# Antibody Fv designs against a Bacillales DUF2642 domain-containing protein

The antibody covers a surface of the Bacillales DUF2642 domain-containing protein made of strands, neighbouring loops and the end of a helix. Lysines and arginines lie across this face, with hydrophobic side chains between them. All structures and binding outcomes here are computational estimates, and none has been measured.

Target sequence: MISDEQLNEYRISGEKIRVVRDGLESNDIKGIVLAWDETQVMIRRPNRRVVKLDRNYIFQPFTEPRADVLS

Starting Fv: VH: QVQLVQSGAEVKKPGSSVKVSCKASGGNFLQSIFSWVRQAPGQGLEYLGYIDPDDGDARYNQKFKGRVTITADKSTSTAYMELSSLRSEDTAVYYCARKIYGSYDGPALAYWGQGTMVTVSS VL: DVVMTQSPLSLPVTLGQPASISCRSSQSLLYEKIINFLYWFQQRPGQSPRRLIYKASNRASGVPDRFSGSGSGTDFTLKISRVEAEDVGVYYCMQDLEFPDTFGQGTKLEIK

A model of the two together, with the target as the first chain:
């Protein structure tokens, strides 16, 4: 599970994050970290919508190679 | 140095279309959001929409009822805005504006082009 | 659409004196009690807009510290502690919480 320190670095930098949810790249969520709690991370997408995502997903910089996830 | 250079002024007749270009240099083009904003003479600012050139995701202000199309060309680092069915009230300066992800503070119009005057007259 | 209302629309100020510009939104810009999606822009005569303040109170890079933003929810203020000749222009607030982004009407700052 992603740490508070890493999430705070993403929040401060404003960098685009890829959220890998399963083995299908089409199911990825992309956006900026706004806030989080113990179980969820809030991501703001370019279209202005905010989604709350399971904190156990993989949150990585958009520029890094997509993590490999076995479903 | 981030720069946005727009195409030159245009004079158009009602009912025609205009396509304004915005060439970006500096920063990562694919880690950017390009927005278009217009300003009628002596008036305030009006948001038209944006494009994410990474995946082509674009969204338009409903006020324009499908007359606006925003695109991006990765190979030339250029964003475009096309406005169709021009009317005299579309006479304005059209700006492109850019947000670059990373060392910045979130989604905002951080960098602006010089503006392109579009005049619609018969 | 979120309506942004600025006051005053015209602001004559003596050089070296403070200036204050108000912006009110038709709905709260405070998301999840954490983030205000409110921005300030400056447009000098004949120039493109320039971002001054993001998320209500954060000064953008390269903006002099005489500029400050404050407020939350529906009421926001841009302050210039000591107006300089280069500050002449029109100031806009903007929100990007709800699409489409919307701007206030602008406040024209002039040296009297």

Binder residues carry H: for the heavy chain or L: for the light chain, and target residues have no prefix. Numbering is sequential along each chain and follows no antibody scheme.

## Design 1: H:P107->V and L:I35->W

H:P107 in CDR-H3 grazes I32, and L:I35 in CDR-L1 rests on the strand residue L34. Relative to the starting Fv, H:P107->V with L:I35->W leaves the predicted association about the same.

The valine makes no lasting contact, while the tryptophan keeps L34 and reaches R11. Nearby, L:Y31 leaves M42 and L:E32 loses its salt bridge to K52, so gains and losses may cancel. Neither edit is kept.

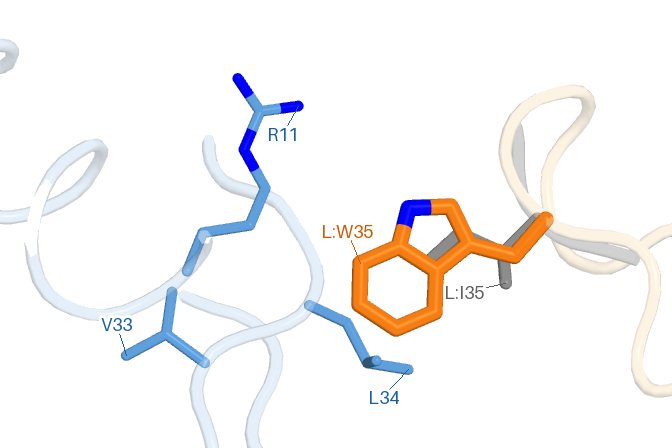
L:I35->W beside R11, V33 and L34, with the old side chain gray, the new one orange and target residues blue. Only one of the repeated predictions is pictured each time, with dashes for its possible hydrogen bonds; some don't hold up in repeat predictions, and the text doesn't count them.

## Design 2: H:G102->H and L:Y31->L

H:G102 in CDR-H3 skims S13, G14 and E15, and L:Y31 in CDR-L1 lies against M42 and V50. Introduced into the binder, H:G102->H and L:Y31->L give a predicted affinity that is roughly conserved.

The histidine only brushes S13. The leucine holds V50 without M42, and the L:D96 backbone gains a hydrogen bond to R48. A smaller hydrophobic residue seems adequate at L:31, but the starting Fv remains the best design so far.

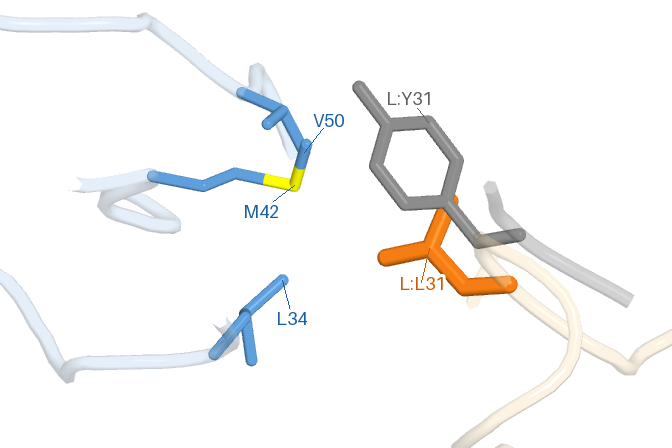
L:Y31->L with L34, M42 and V50.

## Design 3: L:D96->Y

L:D96 in CDR-L3 holds R44 through a salt bridge and a backbone hydrogen bond. The computed outcome of L:D96->Y for engagement of the target is essentially no change.

Tyrosine preserves the backbone bond and lies against R44 and R48. Aromatic rings pair well with arginine, which may make up for the lost charge. The edit is not carried forward.

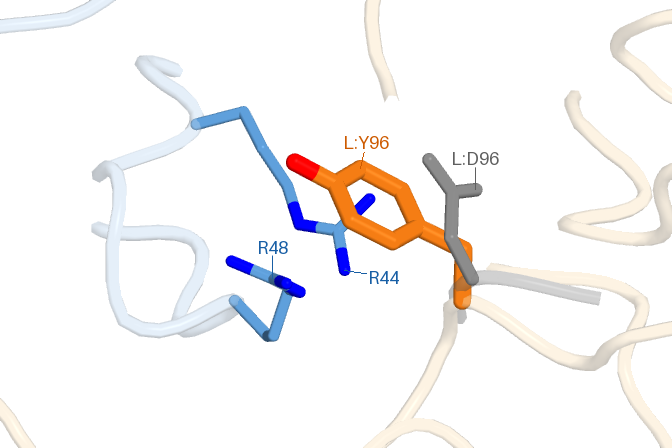
L:D96->Y with R44 and R48.

## Design 4: L:L97->F and L:F99->L

In CDR-L3, L:L97 has only glancing contact with R44 and R48, as does L:F99 with R48. The sequence containing L:L97->F and L:F99->L is predicted to bind far more tightly, and becomes the best design so far.

The L:F97 backbone hydrogen bonds to R44, and L:L99 settles against N47 and R48. A closer fit of CDR-L3 probably outweighs the loss of the H:D54 salt bridge to K30 and the H:R59 hydrogen bond to the N47 backbone. Neither edit can be credited alone.

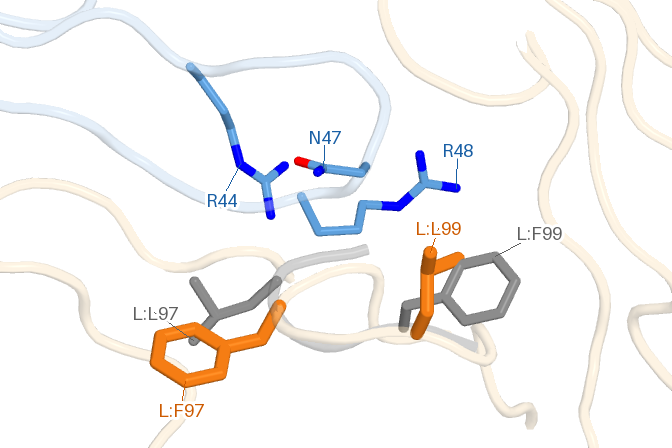
L:L97->F and L:F99->L with R44, N47 and R48.

## Design 5: H:Q31->F and L:E32->F

H:Q31 in CDR-H1 rests on T63, while L:E32 in CDR-L1 touches M42 and forms a salt bridge with K52. Relative to the best design so far, H:Q31->F with L:E32->F greatly weakens the modelled association.

H:F31 covers F62 and T63, and L:F32 meets A35 and M42. The added hydrophobic contact may not repay leaving K52 without its charge partner, though bulk at H:31 could also be responsible. Both edits are dropped.

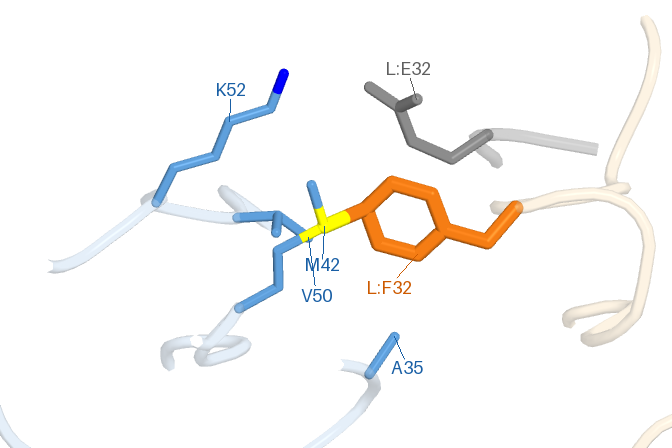
L:E32->F with A35, M42, V50 and K52.

## Design 6: H:G102->Y

In the best design so far, H:G102 shares a main-chain hydrogen bond with G14, just past the target helix. Introduced alone, H:G102->Y gives a predicted affinity that is severely compromised, and glycine stays.

The modelled placement is too uncertain for new contacts to be read. A large ring may obstruct the close approach of the backbones. Histidine is tolerated in design 2, but the glycine it replaces there has no such bond to lose.

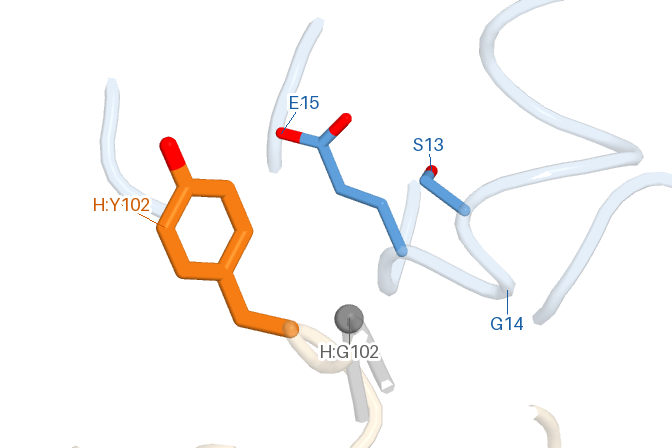
H:G102->Y with S13, G14 and E15.

## Design 7: H:Q31->A and L:I35->V

H:Q31->A and L:I35->V shorten side chains that lie against T63 and L34, respectively. The predicted outcome for engagement of the target is an improvement, and both edits are carried forward.

H:A31 now sits on F62, while L:V35 has no persistent contact. H:D54 regains its salt bridge with K30 and L:I34 meets A35, although L:E32 leaves M42. Smaller residues may let their neighbours seat better, but the share of each edit is unknown.

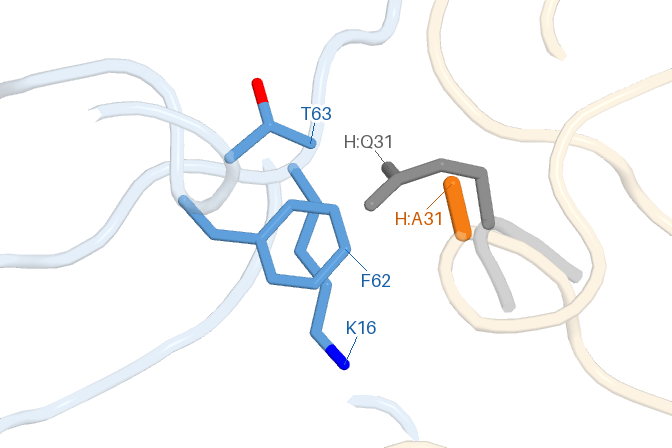
H:Q31->A with K16, F62 and T63.

## Design 8: L:F37->L and L:D96->S

L:F37 in CDR-L1 lies against L34 and R44. L:D96 has its salt bridge and backbone bond to R44 and also touches R48. The sequence containing L:F37->L and L:D96->S is expected to bind far more loosely, and is set aside.

The leucine hardly reaches R44. The serine hydrogen bonds to R44 and R48 but offers no charge. H:Y47 loses its hydrogen bond to R48 and L:E32 its bridge to K52, while H:L30 and H:D54 gain contacts. Since design 3 tolerates losing the aspartate, the likelier cause is removal of the ring, or of ring and charge together.

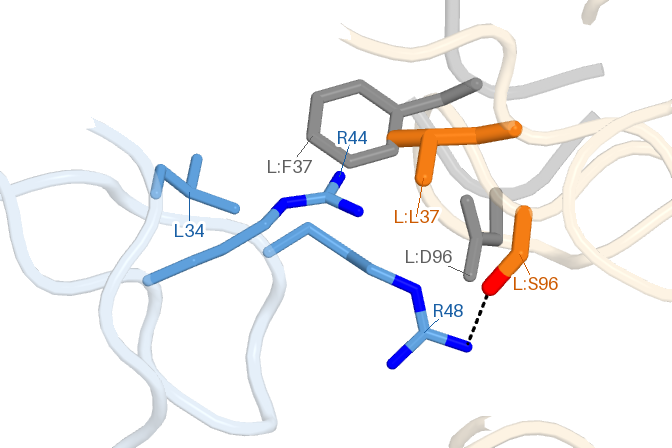
L:D96->S and L:F37->L with L34, R44 and R48.

## Design 9: H:Y50->L and L:E32->D

H:Y50 in CDR-H2 covers the loop residues P46 and N47 and hydrogen bonds to the N47 backbone, while L:E32 pairs with K52. Against the best design so far, H:Y50->L with L:E32->D sharply weakens the predicted association.

H:L50 touches R48 instead, and L:D32 meets A35 with no salt bridge. L:L99 also loses N47 and L:D96 loses R48, though L:Y31 gains M42. Both replacements appear too short for the original polar contacts, and leucine has no hydroxyl. Neither is kept.

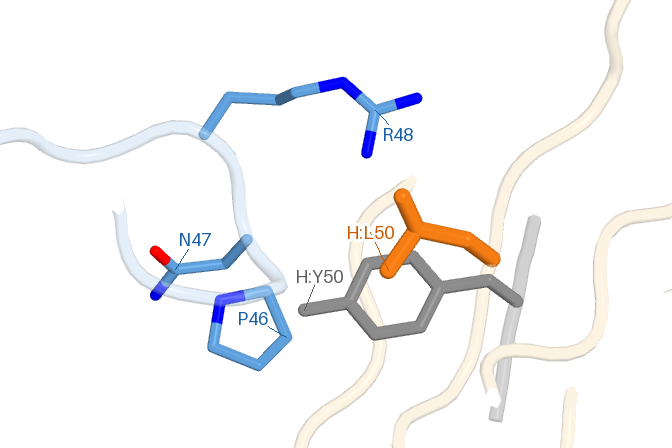
H:Y50->L with P46, N47 and R48.

## Design 10: L:L99->D

L:L99 nestles against N47 and R48. Placed in the binder, L:L99->D gives a computed affinity that is heavily compromised, so leucine is retained.

The aspartate forms a salt bridge with R48 but gives up N47, and L:D96 trades its packing against R48 for a backbone hydrogen bond. With L:D96 and L:D101 already close by, another carboxylate probably costs more in repulsion and lost hydration than the bridge returns.

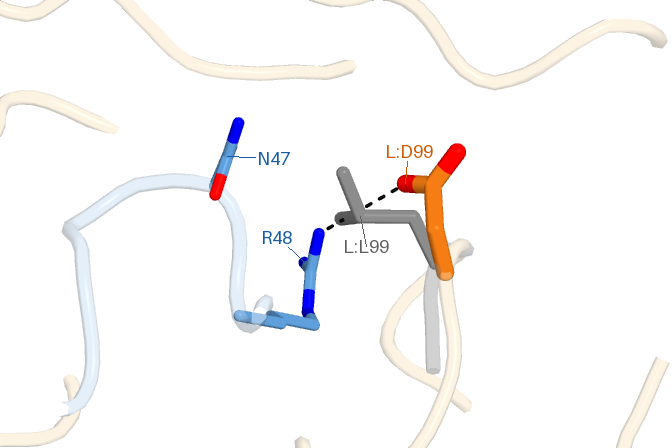
L:L99->D with N47 and R48.

## Design 11: H:A31->V and H:Y104->R

H:A31 touches F62. H:Y104 in CDR-H3 lies on the helix at I12 and S13, with a main-chain hydrogen bond to S13. The modelled outcome of H:A31->V and H:Y104->R for engagement is little or no change.

Valine keeps F62, while the arginine finds no stable partner. The contacts do not explain why losing the tyrosine costs so little. The best design so far stands.

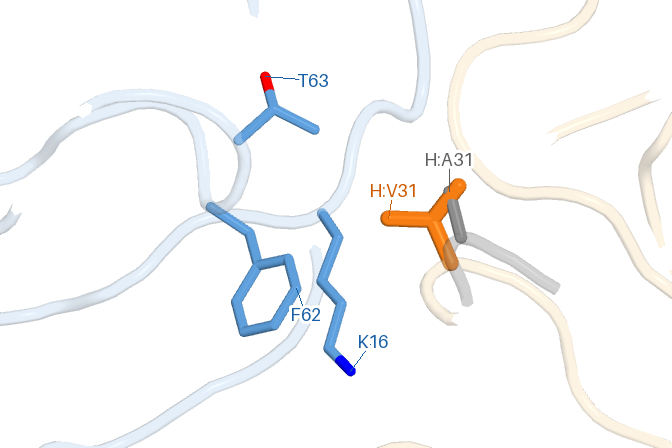
H:A31->V with K16, F62 and T63.

## Design 12: L:I34->N and L:D101->I

L:I34 in CDR-L1 covers A35 and M42, and L:D101 in CDR-L3 forms a salt bridge with R48. The sequence containing L:I34->N and L:D101->I is predicted to bind much more loosely, and is discarded.

The asparagine has no settled contact, and the isoleucine merely grazes R48. L:D96 switches its salt bridge from R44 to R48, H:Y47 loses its bond to R48, and L:E32 loses its bridge to K52. Either mismatch could be responsible: a polar amide facing a hydrophobic patch, or a hydrocarbon facing an arginine.

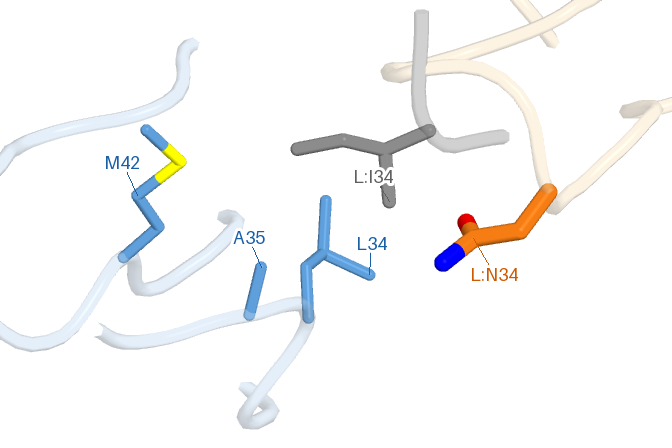
L:I34->N with L34, A35 and M42.

## Design 13: H:L30->K and L:E32->D

H:L30 in CDR-H1 brushes F62, and L:E32 pairs with K52. Relative to the best design so far, H:L30->K with L:E32->D weakens the computed association, and neither edit is kept.

The lysine makes only faint contact with K16 and F62, as does the aspartate with M42 and K52. As in design 9, the shorter acid fails to form the salt bridge, which suggests that reach matters. A positive charge near K16 may add to the loss.

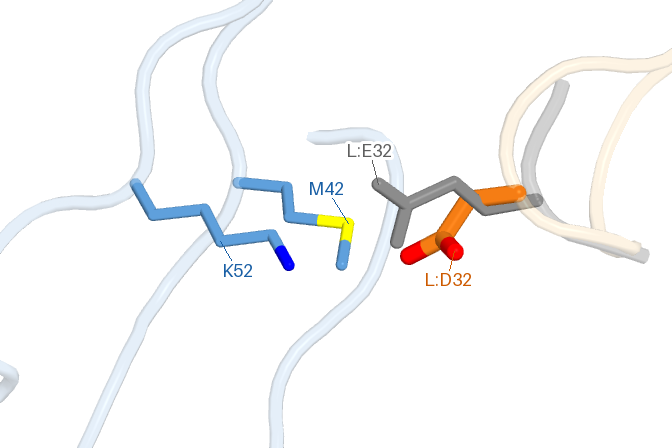
L:E32->D with M42 and K52.

## Design 14: H:K99->Q

H:K99 in CDR-H3 makes marginal contact with I32. Introduced into the binder, H:K99->Q gives a predicted affinity that is improved, making this the best design so far.

The glutamine has no consistent target contact, so the effect appears indirect. H:G102 gains a main-chain hydrogen bond with S13, H:Y104 hydrogen bonds to E9, and L:V35 meets L34. Removing a positive charge near a basic surface may let CDR-H3 settle closer.

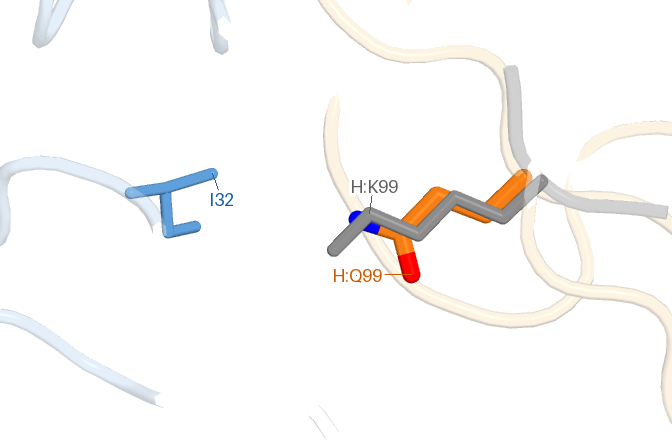
H:K99->Q with I32.

## Design 15: H:D54->N and L:F37->L

H:D54 in CDR-H2 forms salt bridges with K16 and K30 and touches F62, while L:F37 lies against L34 and R44. The predicted outcome of H:D54->N and L:F37->L for engagement is a large loss, and both are dropped.

The neutral asparagine keeps only F62, although H:D55 takes over K30. The leucine again scarcely reaches R44. H:A31 leaves F62, and the hydrogen bonds gained in design 14 disappear. Lost charge pairing and lost aromatic packing may both contribute, since neither edit is tested alone.

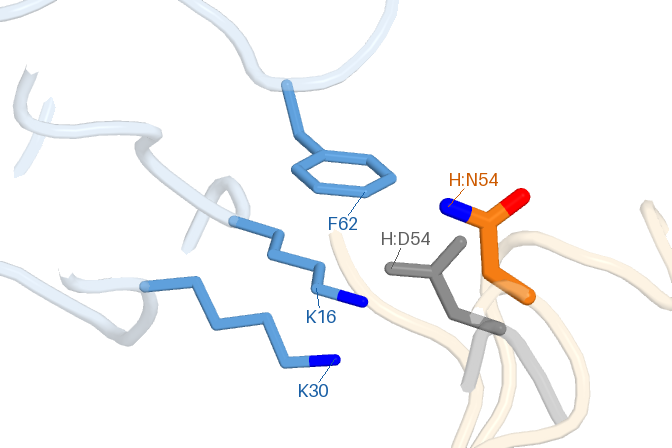
H:D54->N with K16, K30 and F62.

## Design 16: H:I33->L and H:G102->R

H:I33 in CDR-H1 rests on P46, and H:G102 makes main-chain hydrogen bonds with S13 and G14. The sequence containing H:I33->L and H:G102->R is expected to bind more loosely, and is not kept.

Leucine still touches P46. Arginine keeps the G14 bond and forms a salt bridge with E15, but loses the S13 bond. As in design 6, a side chain may disturb backbones that are already paired, though the leucine could share the blame.

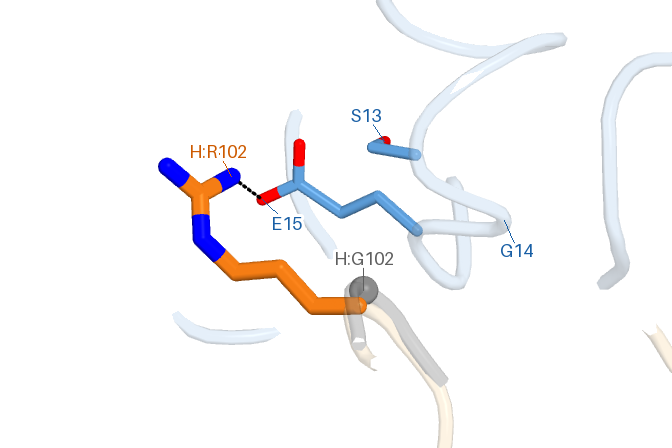
H:G102->R with S13, G14 and E15.

## Design 17: L:L99->Q

L:L99->Q puts a neutral polar side chain where leucine meets N47 and R48. Relative to the best design so far, it weakens the predicted association, and leucine stays.

Glutamine keeps R48 and hydrogen bonds to the N47 backbone. H:Y50 moves its own bond from that backbone to the backbone of P46, and both H:Y50 and H:I33 lose their packing against P46. The new bond seems to displace an existing one at the expense of nonpolar contact.

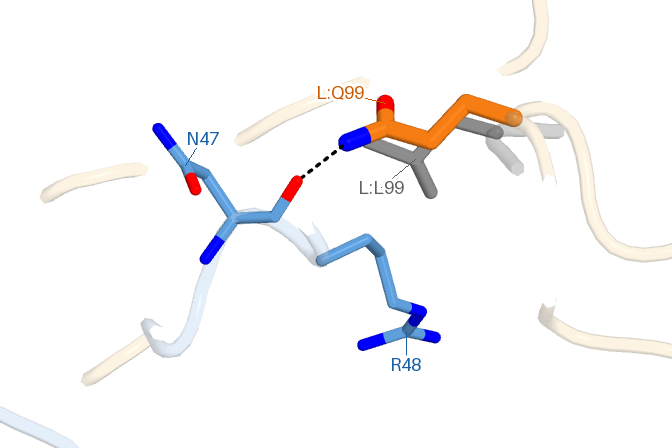
L:L99->Q with N47 and R48.

## The resulting Fv and what the target wants

The best design overall is design 14, which carries H:Q31->A, H:K99->Q, L:I35->V, L:L97->F and L:F99->L. It is predicted to bind far better than the starting Fv, and its interface is modelled with confidence.

Final Fv: VH: QVQLVQSGAEVKKPGSSVKVSCKASGGNFLASIFSWVRQAPGQGLEYLGYIDPDDGDARYNQKFKGRVTITADKSTSTAYMELSSLRSEDTAVYYCARQIYGSYDGPALAYWGQGTMVTVSS VL: DVVMTQSPLSLPVTLGQPASISCRSSQSLLYEKIVNFLYWFQQRPGQSPRRLIYKASNRASGVPDRFSGSGSGTDFTLKISRVEAEDVGVYYCMQDFELPDTFGQGTKLEIK

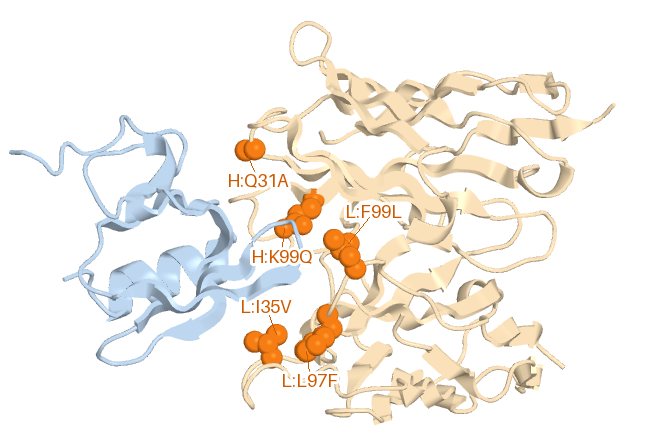
The whole final complex, with the target pale blue, the binder pale orange and side chains that differ from the start as orange spheres.

Around R44, P46, N47 and R48, the predictions favor a mixture of packing and charge. L:F37 and the L:F97 backbone meet R44, H:Y50 covers P46 and N47, and L:D101 and framework H:Y47 hold R48. L:96 accepts aspartate or tyrosine. At L:99, single edits favor hydrophobic leucine over both aspartate and glutamine.

The target's lysines appear to want acids that can reach them: H:D52 and H:D54 at K16, H:D54 at K30, and glutamate at L:32 for K52. The patch of L34, A35 and M42 suits nonpolar residues such as L:I34 and L:V35, and a small residue at H:31 suits F62. These preferences rest on paired edits or contacts alone, so they are less certain.

Near the helix end, the predictions favor glycine at H:102 for backbone pairing with S13 and G14, and neutral glutamine over lysine at H:99, while H:Y101 covers E15, K16 and I32. They argue against bulk at H:102 once that pairing forms, against replacing the rings at L:37 and H:50 with leucine, and against adding a salt bridge or hydrogen bond at the cost of existing contacts.